# Changing a nanobody against a Schlafen AlbA-2 domain-containing protein

The target, a Schlafen AlbA-2 domain-containing protein or one domain of it: MDQKQLLEIIEEGESEGAEFKKSTAQLEKGLRAICAFLNHKGGAVYFGIDNKTLVGQQVSDPTLRSISQKVRQKIKPEITPEITVHGDGREKIIKVAGF

The starting binder, a nanobody of 126 residues: QVQLVESGGGLVQAGGSLRLSCAASGRTSSIFAMGWFRQAQGKEREFVATIKWVKDKTYYTNSVKGRFTISRDDATNTVYLQMNSLKPEDTAIYYCAAMRRAIPSPIFNEGDFDYWGQGTQVTVSS

Modelled complex:
Amino acid sequence: MDQKQLLEIIEEGESEGAEFKKSTAQLEKGLRAICAFLNHKGGAVYFGIDNKTLVGQQVSDPTLRSISQKVRQKIKPEITPEITVHGDGREKIIKVAGF
Amino acid sequence: QVQLVESGGGLVQAGGSLRLSCAASGRTSSIFAMGWFRQAQGKEREFVATIKWVKDKTYYTNSVKGRFTISRDDATNTVYLQMNSLKPEDTAIYYCAAMRRAIPSPIFNEGDFDYWGQGTQVTVSS
């Protein structure tokens, strides 16, 4: 996903397939949104977006592993989420998708 | 932080043309829109034109429609204002502005813009 596509998603706003969170500090709420998406056609949670602004968050291997572990632990039946990082510099976001 | 640098202002006779440029630098990857405002001596700053980064949607104040064209270059993060058929009433300091917050409707309020340039003088002589 390129930067223009990300900005378009942010401008369109939250939907039945997209949820925004400021950071992975809200991971538990993000996982609840993924569960709701899985009851329909799936979707994604984007971490690093606040009030329609791309604010970014820190991204590290421990953070990505923690997300993967929490998804497998909390979402039943177990899924293999798509976890991707987008953006650059200080404005990186984490996308967690389930279908 | 975003820095905006305007250029291309100057003195021109009525009926003439000028092209203003605004180069954005710094944290530009999250800019949703850029635009131009102007302030004539003794008047409040007013909206001129805006371009959204998504879908290149453009908006103009009524007094410049058909004469001014806003455009952008993604590769250089630069916005242009082509000003044709200039009138003495277009004399003003022209300010470039940028916003980081996604607003789905037309952007006319200066309060929605987070970053401002220093301004460039445009003087149209009769």
């Amino acid at each position: 996903m390129d930067q223009k596509q990300l900005l378009e998603i942010i401008e369109e706003g939250e939907s039945e397939g997209a949820e925004f969170k400021k950071s992975t500090a809200q991971l538990e709420k993000g996982l609840r949104a993924i569960c709701a998406f899985l009851n329909h056609k799936g979707g994604a949670v984007y971490f690093g977006i606040d009030n329609k602004t791309l604010v970014g968050q820190q991204v590290s291997d421990p953070t990505l592993r923690s997300i993967s572990q929490k998804v497998r632990q909390k979402i039943k039946p177990e899924i293999t989420p798509e976890i991707t990082v987008h953006g650059d510099g200080r404005e990186k976001i984490i996308k967690v998708a389930g279908f | 932080q975003v820095q905006l640098v305007e250029s291309g202002g100057g003195l021109v006779q009525a009926g003439g043309s000028l092209r203003l440029s605004c180069a954005a630098s710094g944290r530009t990857s999250s800019i949703f829109a850029m635009g131009w405002f102007r302030q004539a001596q003794g008047k409040e700053r007013e909206f001129v034109a805006t371009i959204k980064w998504v879908k290149d949607k453009t908006y103009y104040t009524n007094s410049v429609k058909g004469r001014f064209t806003i455009s952008r270059d993604d590769a250089t993060n630069t916005v242009y204002l082509q000003m044709n058929s200039l009138k003495p009433e277009d004399t003003a300091i022209y300010y470039c502005a940028a916003m980081r917050r996604a607003i789905p409707s037309p952007i006319f309020n200066e309060g929605d813009f987070d970053y401002w340039g220093q301004g460039t003088q445009v003087t149209v002589s009769s």

The site takes in a target helix bearing Q3, K4, L7, E8, I10 and E11, a loop from N51 to V55, and a stretch around R90 and E91. The binder's CDR1 loop reaches from the helix to E91, its CDR2 lies against the helix, and its CDR3 meets all three parts. Residues are numbered sequentially along each chain, not by an antibody scheme.

Every structure and every gain or loss in binding described here is a prediction rather than a measurement. Each mutant is made from the working design, the best one so far, and compared with it.

## K55G and R100L

What happens when the binder trades two positive side chains for neutral ones, with K55G in CDR2 and R100L in CDR3?

The mutant is predicted to bind worse and is set aside. In the starting design, K55 forms a salt bridge with target E8, while R100 forms one with target E91, rests on T53 and hydrogen-bonds to the backbone of L54. The mutant cannot be placed reliably on the target. Neither glycine nor leucine can form a salt bridge, which may explain the loss, though their shares cannot be separated.

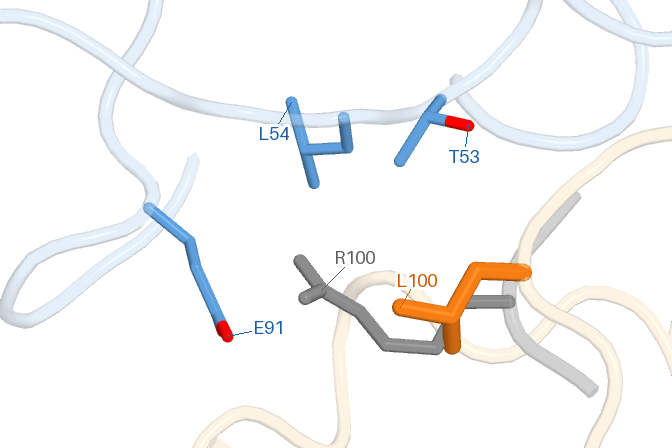
R100L beside target T53, L54 and E91, with the old side chain in gray, the new one in orange and target residues in blue. The close-ups each come from a single predicted structure, whose polar contacts are dashed; the text counts only contacts that most of the models share.

## A102N

How does the binder fare with A102N in CDR3?

It is less likely to bind, by the model, so alanine stays. A102 nestles against target I10, E11 and K52, and its backbone hydrogen-bonds to that of target K52. No dependable arrangement emerges with asparagine. A larger, polar side chain plausibly fits poorly where the two backbones come so close.

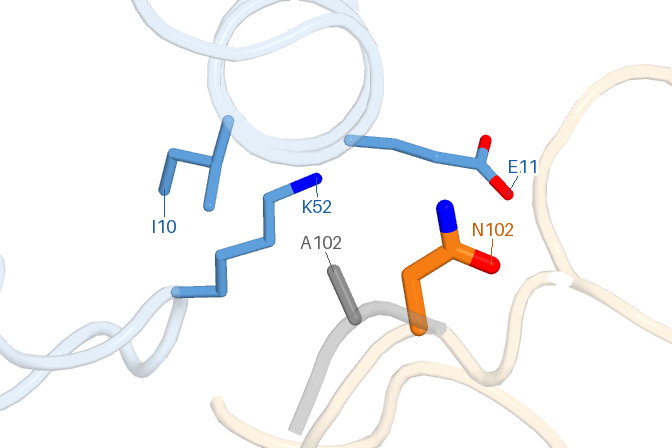
A102N laid onto the earlier design's pose, with target I10, E11 and K52.

## W53I

What comes of W53I, which shrinks a CDR2 side chain?

The change is predicted to be helpful, and this mutant becomes the working design. Tryptophan and isoleucine both only graze target K4, and elsewhere binder S29 loses its hydrogen bond to target E91. These contacts do not explain the gain.

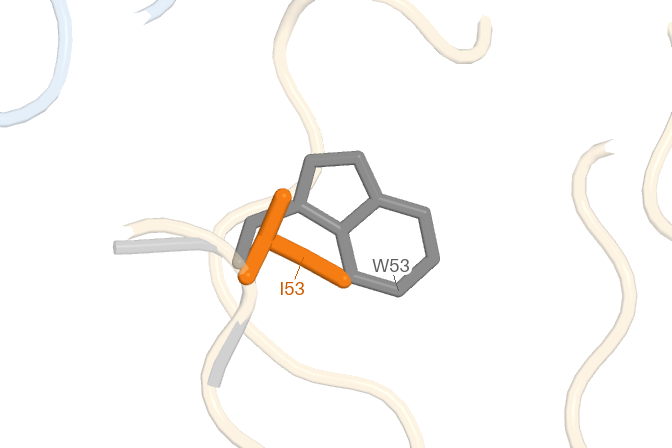
W53I, with no target residue close enough to be drawn.

## R27W

What does R27W do in CDR1?

This mutant underperforms in silico and is dropped. In the working design R27 lies against target R90, and tryptophan lies against both R90 and E91. Removing a positive charge next to an arginine while adding contact looks attractive, so the reason for the setback is unclear.

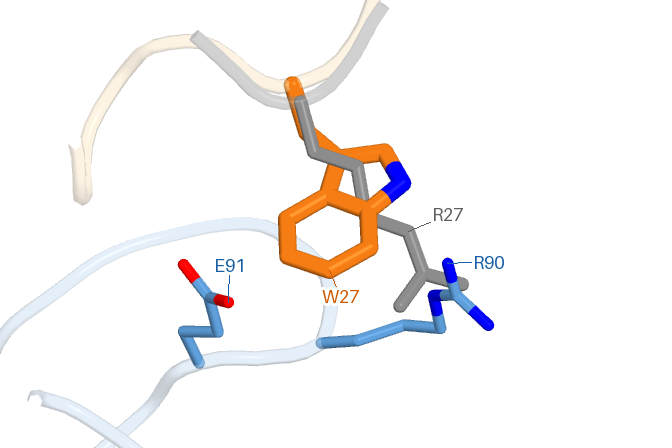
R27W with target R90 and E91.

## V54P and A102W

What if V54P in CDR2 is paired with A102W in CDR3?

The mutant is predicted to bind far more weakly, and neither change is kept. Binder V54 sits on target L7 and E8, and A102 on target E11 and K52, with its backbone bond to the latter. The model finds no convincing way to seat the mutant. Tryptophan may be too bulky for the alanine's niche, and proline may distort CDR2, but either or both could be responsible.

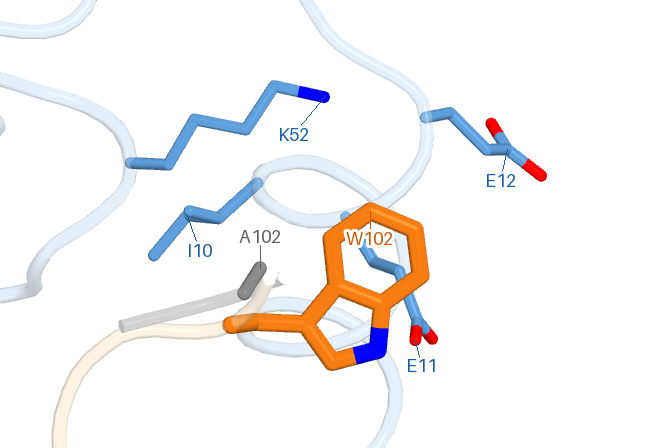
A102W laid onto the earlier design's pose, with target I10, E11, E12 and K52.

## R27W, P104K and I107T

How does R27W fare alongside two CDR3 changes, P104K and I107T?

The combination outperforms the working design in silico, and all three changes carry forward. R27 lay against target R90, whereas W27 holds no lasting contact. K104 reaches target E11, where proline had no steady partner, and position 107 has none before or after.

Elsewhere, binder S30 gains a backbone hydrogen bond to target E91, F32 shifts from target L7 to E11, I53 settles on target K4, and S29 lets go of target Q3. Since R27W alone was unfavorable, the CDR3 changes probably matter, although neither is tested separately.

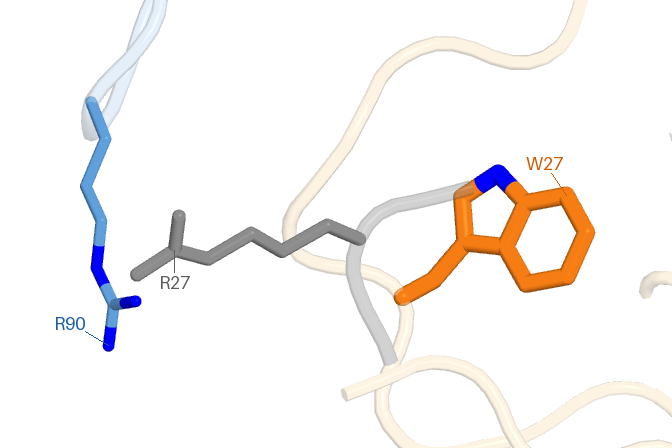
R27W with target R90.

## R101G

What follows when R101G removes a CDR3 side chain?

The change is predicted to be very harmful, so arginine remains. R101 only skims target N51, K52 and T53, and glycine still skims the last two. Binder R100 comes off target T53, I53 comes off target K4, and S30 loses its backbone bond to target E91, while W27 and S29 gain contacts with target G89 and Q3.

The arginine's own light contacts hardly account for so large an effect. It may help set the shape or charge of CDR3.

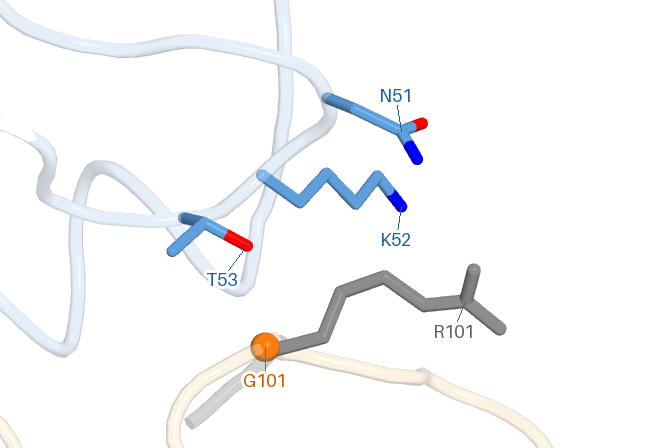
R101G with target N51, K52 and T53.

## I53E, K55Y and R100M

What is the effect of I53E and K55Y in CDR2 together with R100M in CDR3?

The mutant is far less likely to bind, by the model, and is discarded. Beforehand, I53 rests on target K4, K55 pairs with target E8, and R100 engages target T53, L54 and E91. The new contacts are unknown because the predicted placement is too uncertain. Removing two positive charges and adding a negative one probably suits this glutamate-rich site badly, though no single change can be blamed.

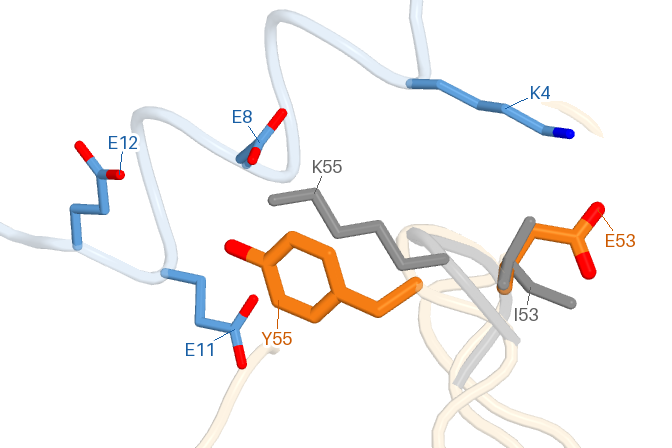
K55Y and I53E laid onto the earlier design's pose, with target K4, E8, E11 and E12.

## S30L

How does CDR1 respond to the larger, nonpolar side chain of S30L?

The mutant is predicted to bind more weakly, and serine stays. S30 touches target Q3 and hydrogen-bonds to target E91 through both backbone and side chain. Leucine merely leans on E91, and binder R100 loses its salt bridge to that glutamate, although F32 regains target L7. The extra bulk seems to disturb the polar contacts around E91.

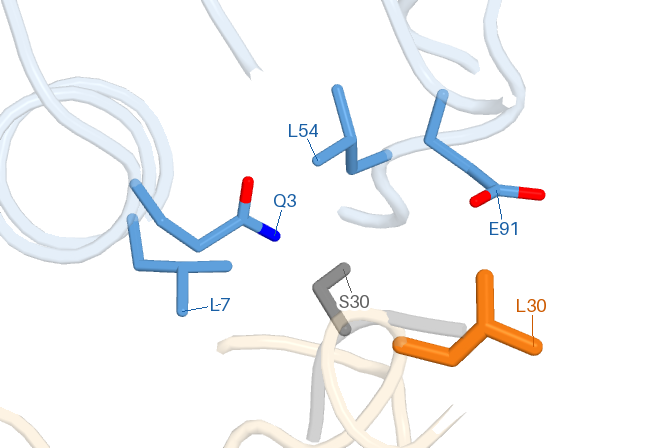
S30L with target Q3, L7, L54 and E91.

## R100G

What does R100G do on its own?

It is predicted to be very harmful and is not kept. The arginine's salt bridge to target E91 and its hydrogen bond to the L54 backbone both vanish, and its contact with T53 dwindles to a faint touch. Binder S30 also loses its backbone bond to E91, and K104 leaves target E11. New hydrogen bonds from binder S29 to target Q3 and E91 do not compensate, which suggests that the long, charged arginine matters because it links two parts of the site.

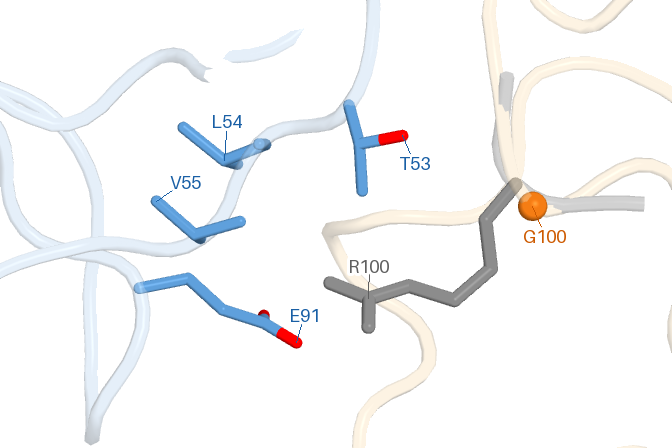
R100G with target T53, L54, V55 and E91.

## T28R and R101T

What if CDR1 gains an arginine through T28R while CDR3 gives one up through R101T?

The mutant underperforms badly in silico, leaving the working design unchanged. T28 brushes target R90 and E91, whereas R28 finds no stable partner. T101 makes closer contact than the arginine did, lying on target K52 and hydrogen-bonding to T53. Binder F32 moves from target E11 to L7 and I10, K104 moves from target E11 to E12, and I53 leaves target K4. These exchanges offer no clear cause, though the result agrees with the cost of losing R101 alone.

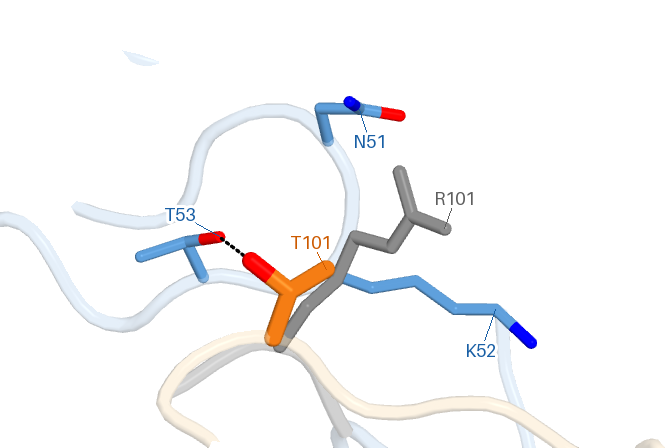
R101T with target N51, K52 and T53.

## T28H and R101F

How do ring-bearing side chains fare at the same positions, as T28H and R101F?

This mutant is predicted to bind much worse and is also dropped. Both original residues sit at the fringe of the interface, T28 near target R90 and E91, and R101 near target N51 to T53. With no trustworthy structure for the mutant complex, the loss of R101 is a reasonable suspect, but histidine may contribute.

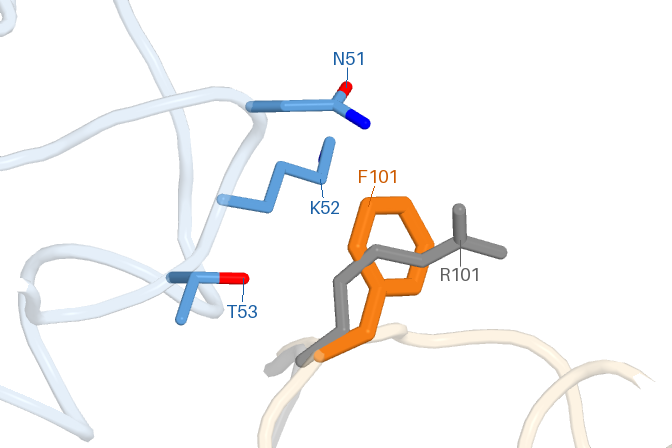
R101F with target N51, K52 and T53.

## S30D

What happens when S30D puts a negative charge in CDR1?

The binder becomes far less likely to bind, by the model, so the change is rejected. Aspartate gives up the serine's hydrogen bonds to target E91 and presses a like charge against it, which is probably repulsive. Binder I53 also loses target K4. New contacts from binder W27 to target G89 and E91, and from S29 to target Q3, do not make up the difference.

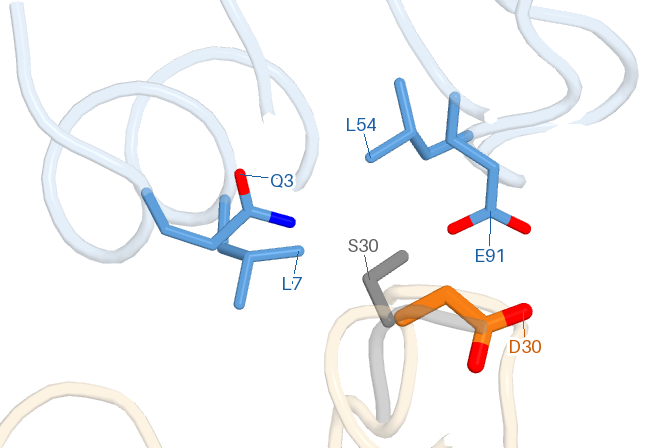
S30D with target Q3, L7, L54 and E91.

## S29K and S30R

What about positive charges in this stretch, with S29K and S30R?

The pair is predicted to be very harmful and is not carried forward. Where S29 only grazed target E91, K29 forms a salt bridge with target D88, touches Q3 and makes a backbone hydrogen bond to it. R30 replaces the serine's hydrogen bonds to E91 with a salt bridge, but binder R100 loses its own bridge to that residue. R30 may be displacing a more valuable partner, although its effect cannot be separated from that of K29.

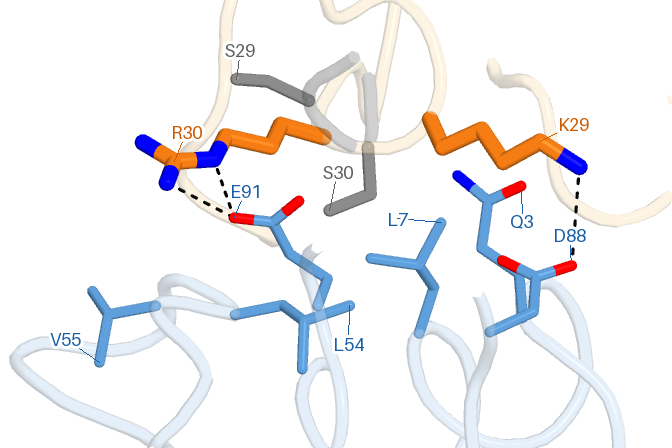
S30R and S29K with target Q3, L7, L54, V55, D88 and E91.

## S29Y and S30G

What results when the same two serines undergo S29Y and S30G?

The mutant is predicted to bind more tightly and becomes the working design. In place of the serine's faint touch on E91, Y29 spreads across target Q3, L54, G87, D88 and E91. Its backbone hydrogen-bonds to Q3 and E91, and its side chain to the backbone of Q3. G30 gives up the serine's side-chain bond and its contact with Q3, but keeps the backbone bond to E91.

Binder W27 and T28 now engage target E91 too, F32 returns from target E11 to L7, and R100 comes off target T53. Tyrosine plausibly fills open space while glycine lets the backbone lie close, but the gain belongs to the pair.

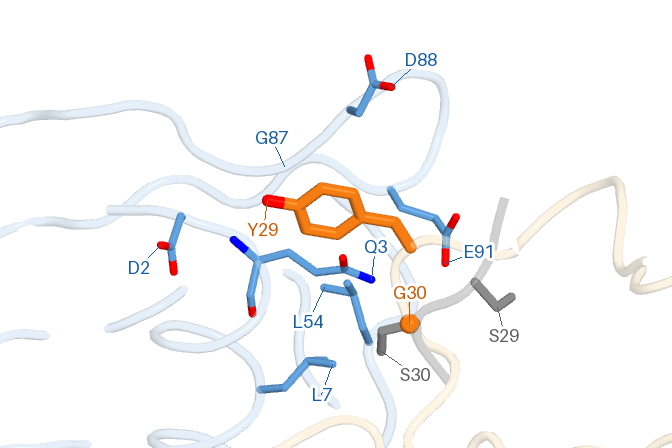
S29Y and S30G, with the old binder laid onto the new pose, among target D2, Q3, L7, L54, G87, D88 and E91.

## I31F, R101L and A102N

What does I31F in CDR1 do in company with R101L and A102N in CDR3?

The mutant is predicted to bind far worse, and the working design stands. I31 lightly touches target L7 and R101 skims target N51 to T53, while A102 fits against target I10, E11 and K52 and shares a backbone bond with the last. The mutant's position on the target is unresolved. A102N and the removal of R101 were each unfavorable alone, so the result says little about I31F.

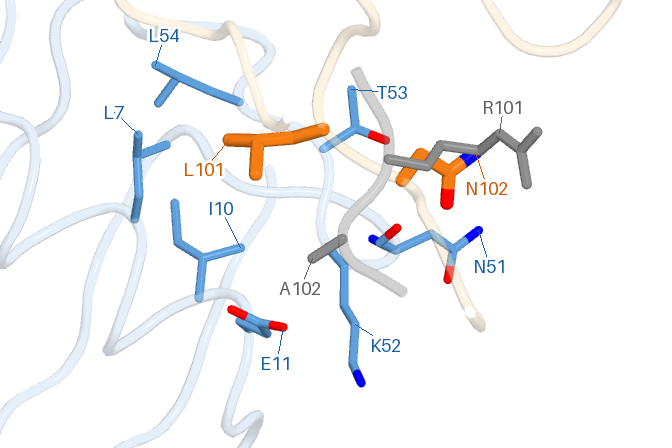
A102N and R101L with target L7, I10, E11 and the loop from N51 to L54.

## R27W, S29Y, S30G, W53I, P104K and I107T together

The best design carries these six changes and is predicted to bind far better than the start, with a confidently modelled interface.

Its sequence: QVQLVESGGGLVQAGGSLRLSCAASGWTYGIFAMGWFRQAQGKEREFVATIKIVKDKTYYTNSVKGRFTISRDDATNTVYLQMNSLKPEDTAIYYCAAMRRAIKSPTFNEGDFDYWGQGTQVTVSS

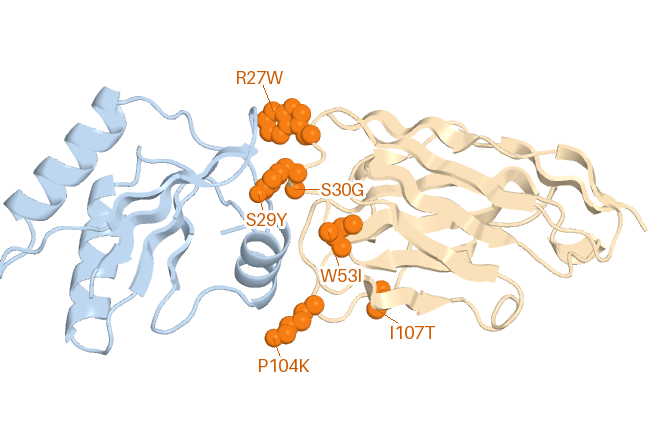
The whole final complex, with the target in pale blue, the binder in pale orange and the side chains that differ from the start as orange spheres.

What does this target want from a binder?

Around target E91, the predictions favor a close-lying CDR1 backbone, with hydrogen bonds from binder positions 28, 29 and 30, and a tyrosine at 29 paired with glycine at 30. They also favor arginine at 100, which ties target E91 to the backbone of L54, and a small alanine at 102, where the binder's backbone meets that of target K52.

Along the helix, the favored design covers target L7 and I10 with nonpolar side chains from F32, I53, V54 and A102. Complementary charges surround them: binder K52 pairs with target E11, binder K104 with target E12, and binder D56 and D74 with target K4. Most of these are not tested singly.

The predictions argue against bulky or charged side chains at binder position 30, larger ones at 102, and neutral replacements for R100. They also favor keeping R101 despite its slight contact, since every mutant lacking it does far worse in silico. A new salt bridge or hydrogen bond is no assurance of better predicted binding, particularly when it comes at the expense of the link between binder R100 and target E91.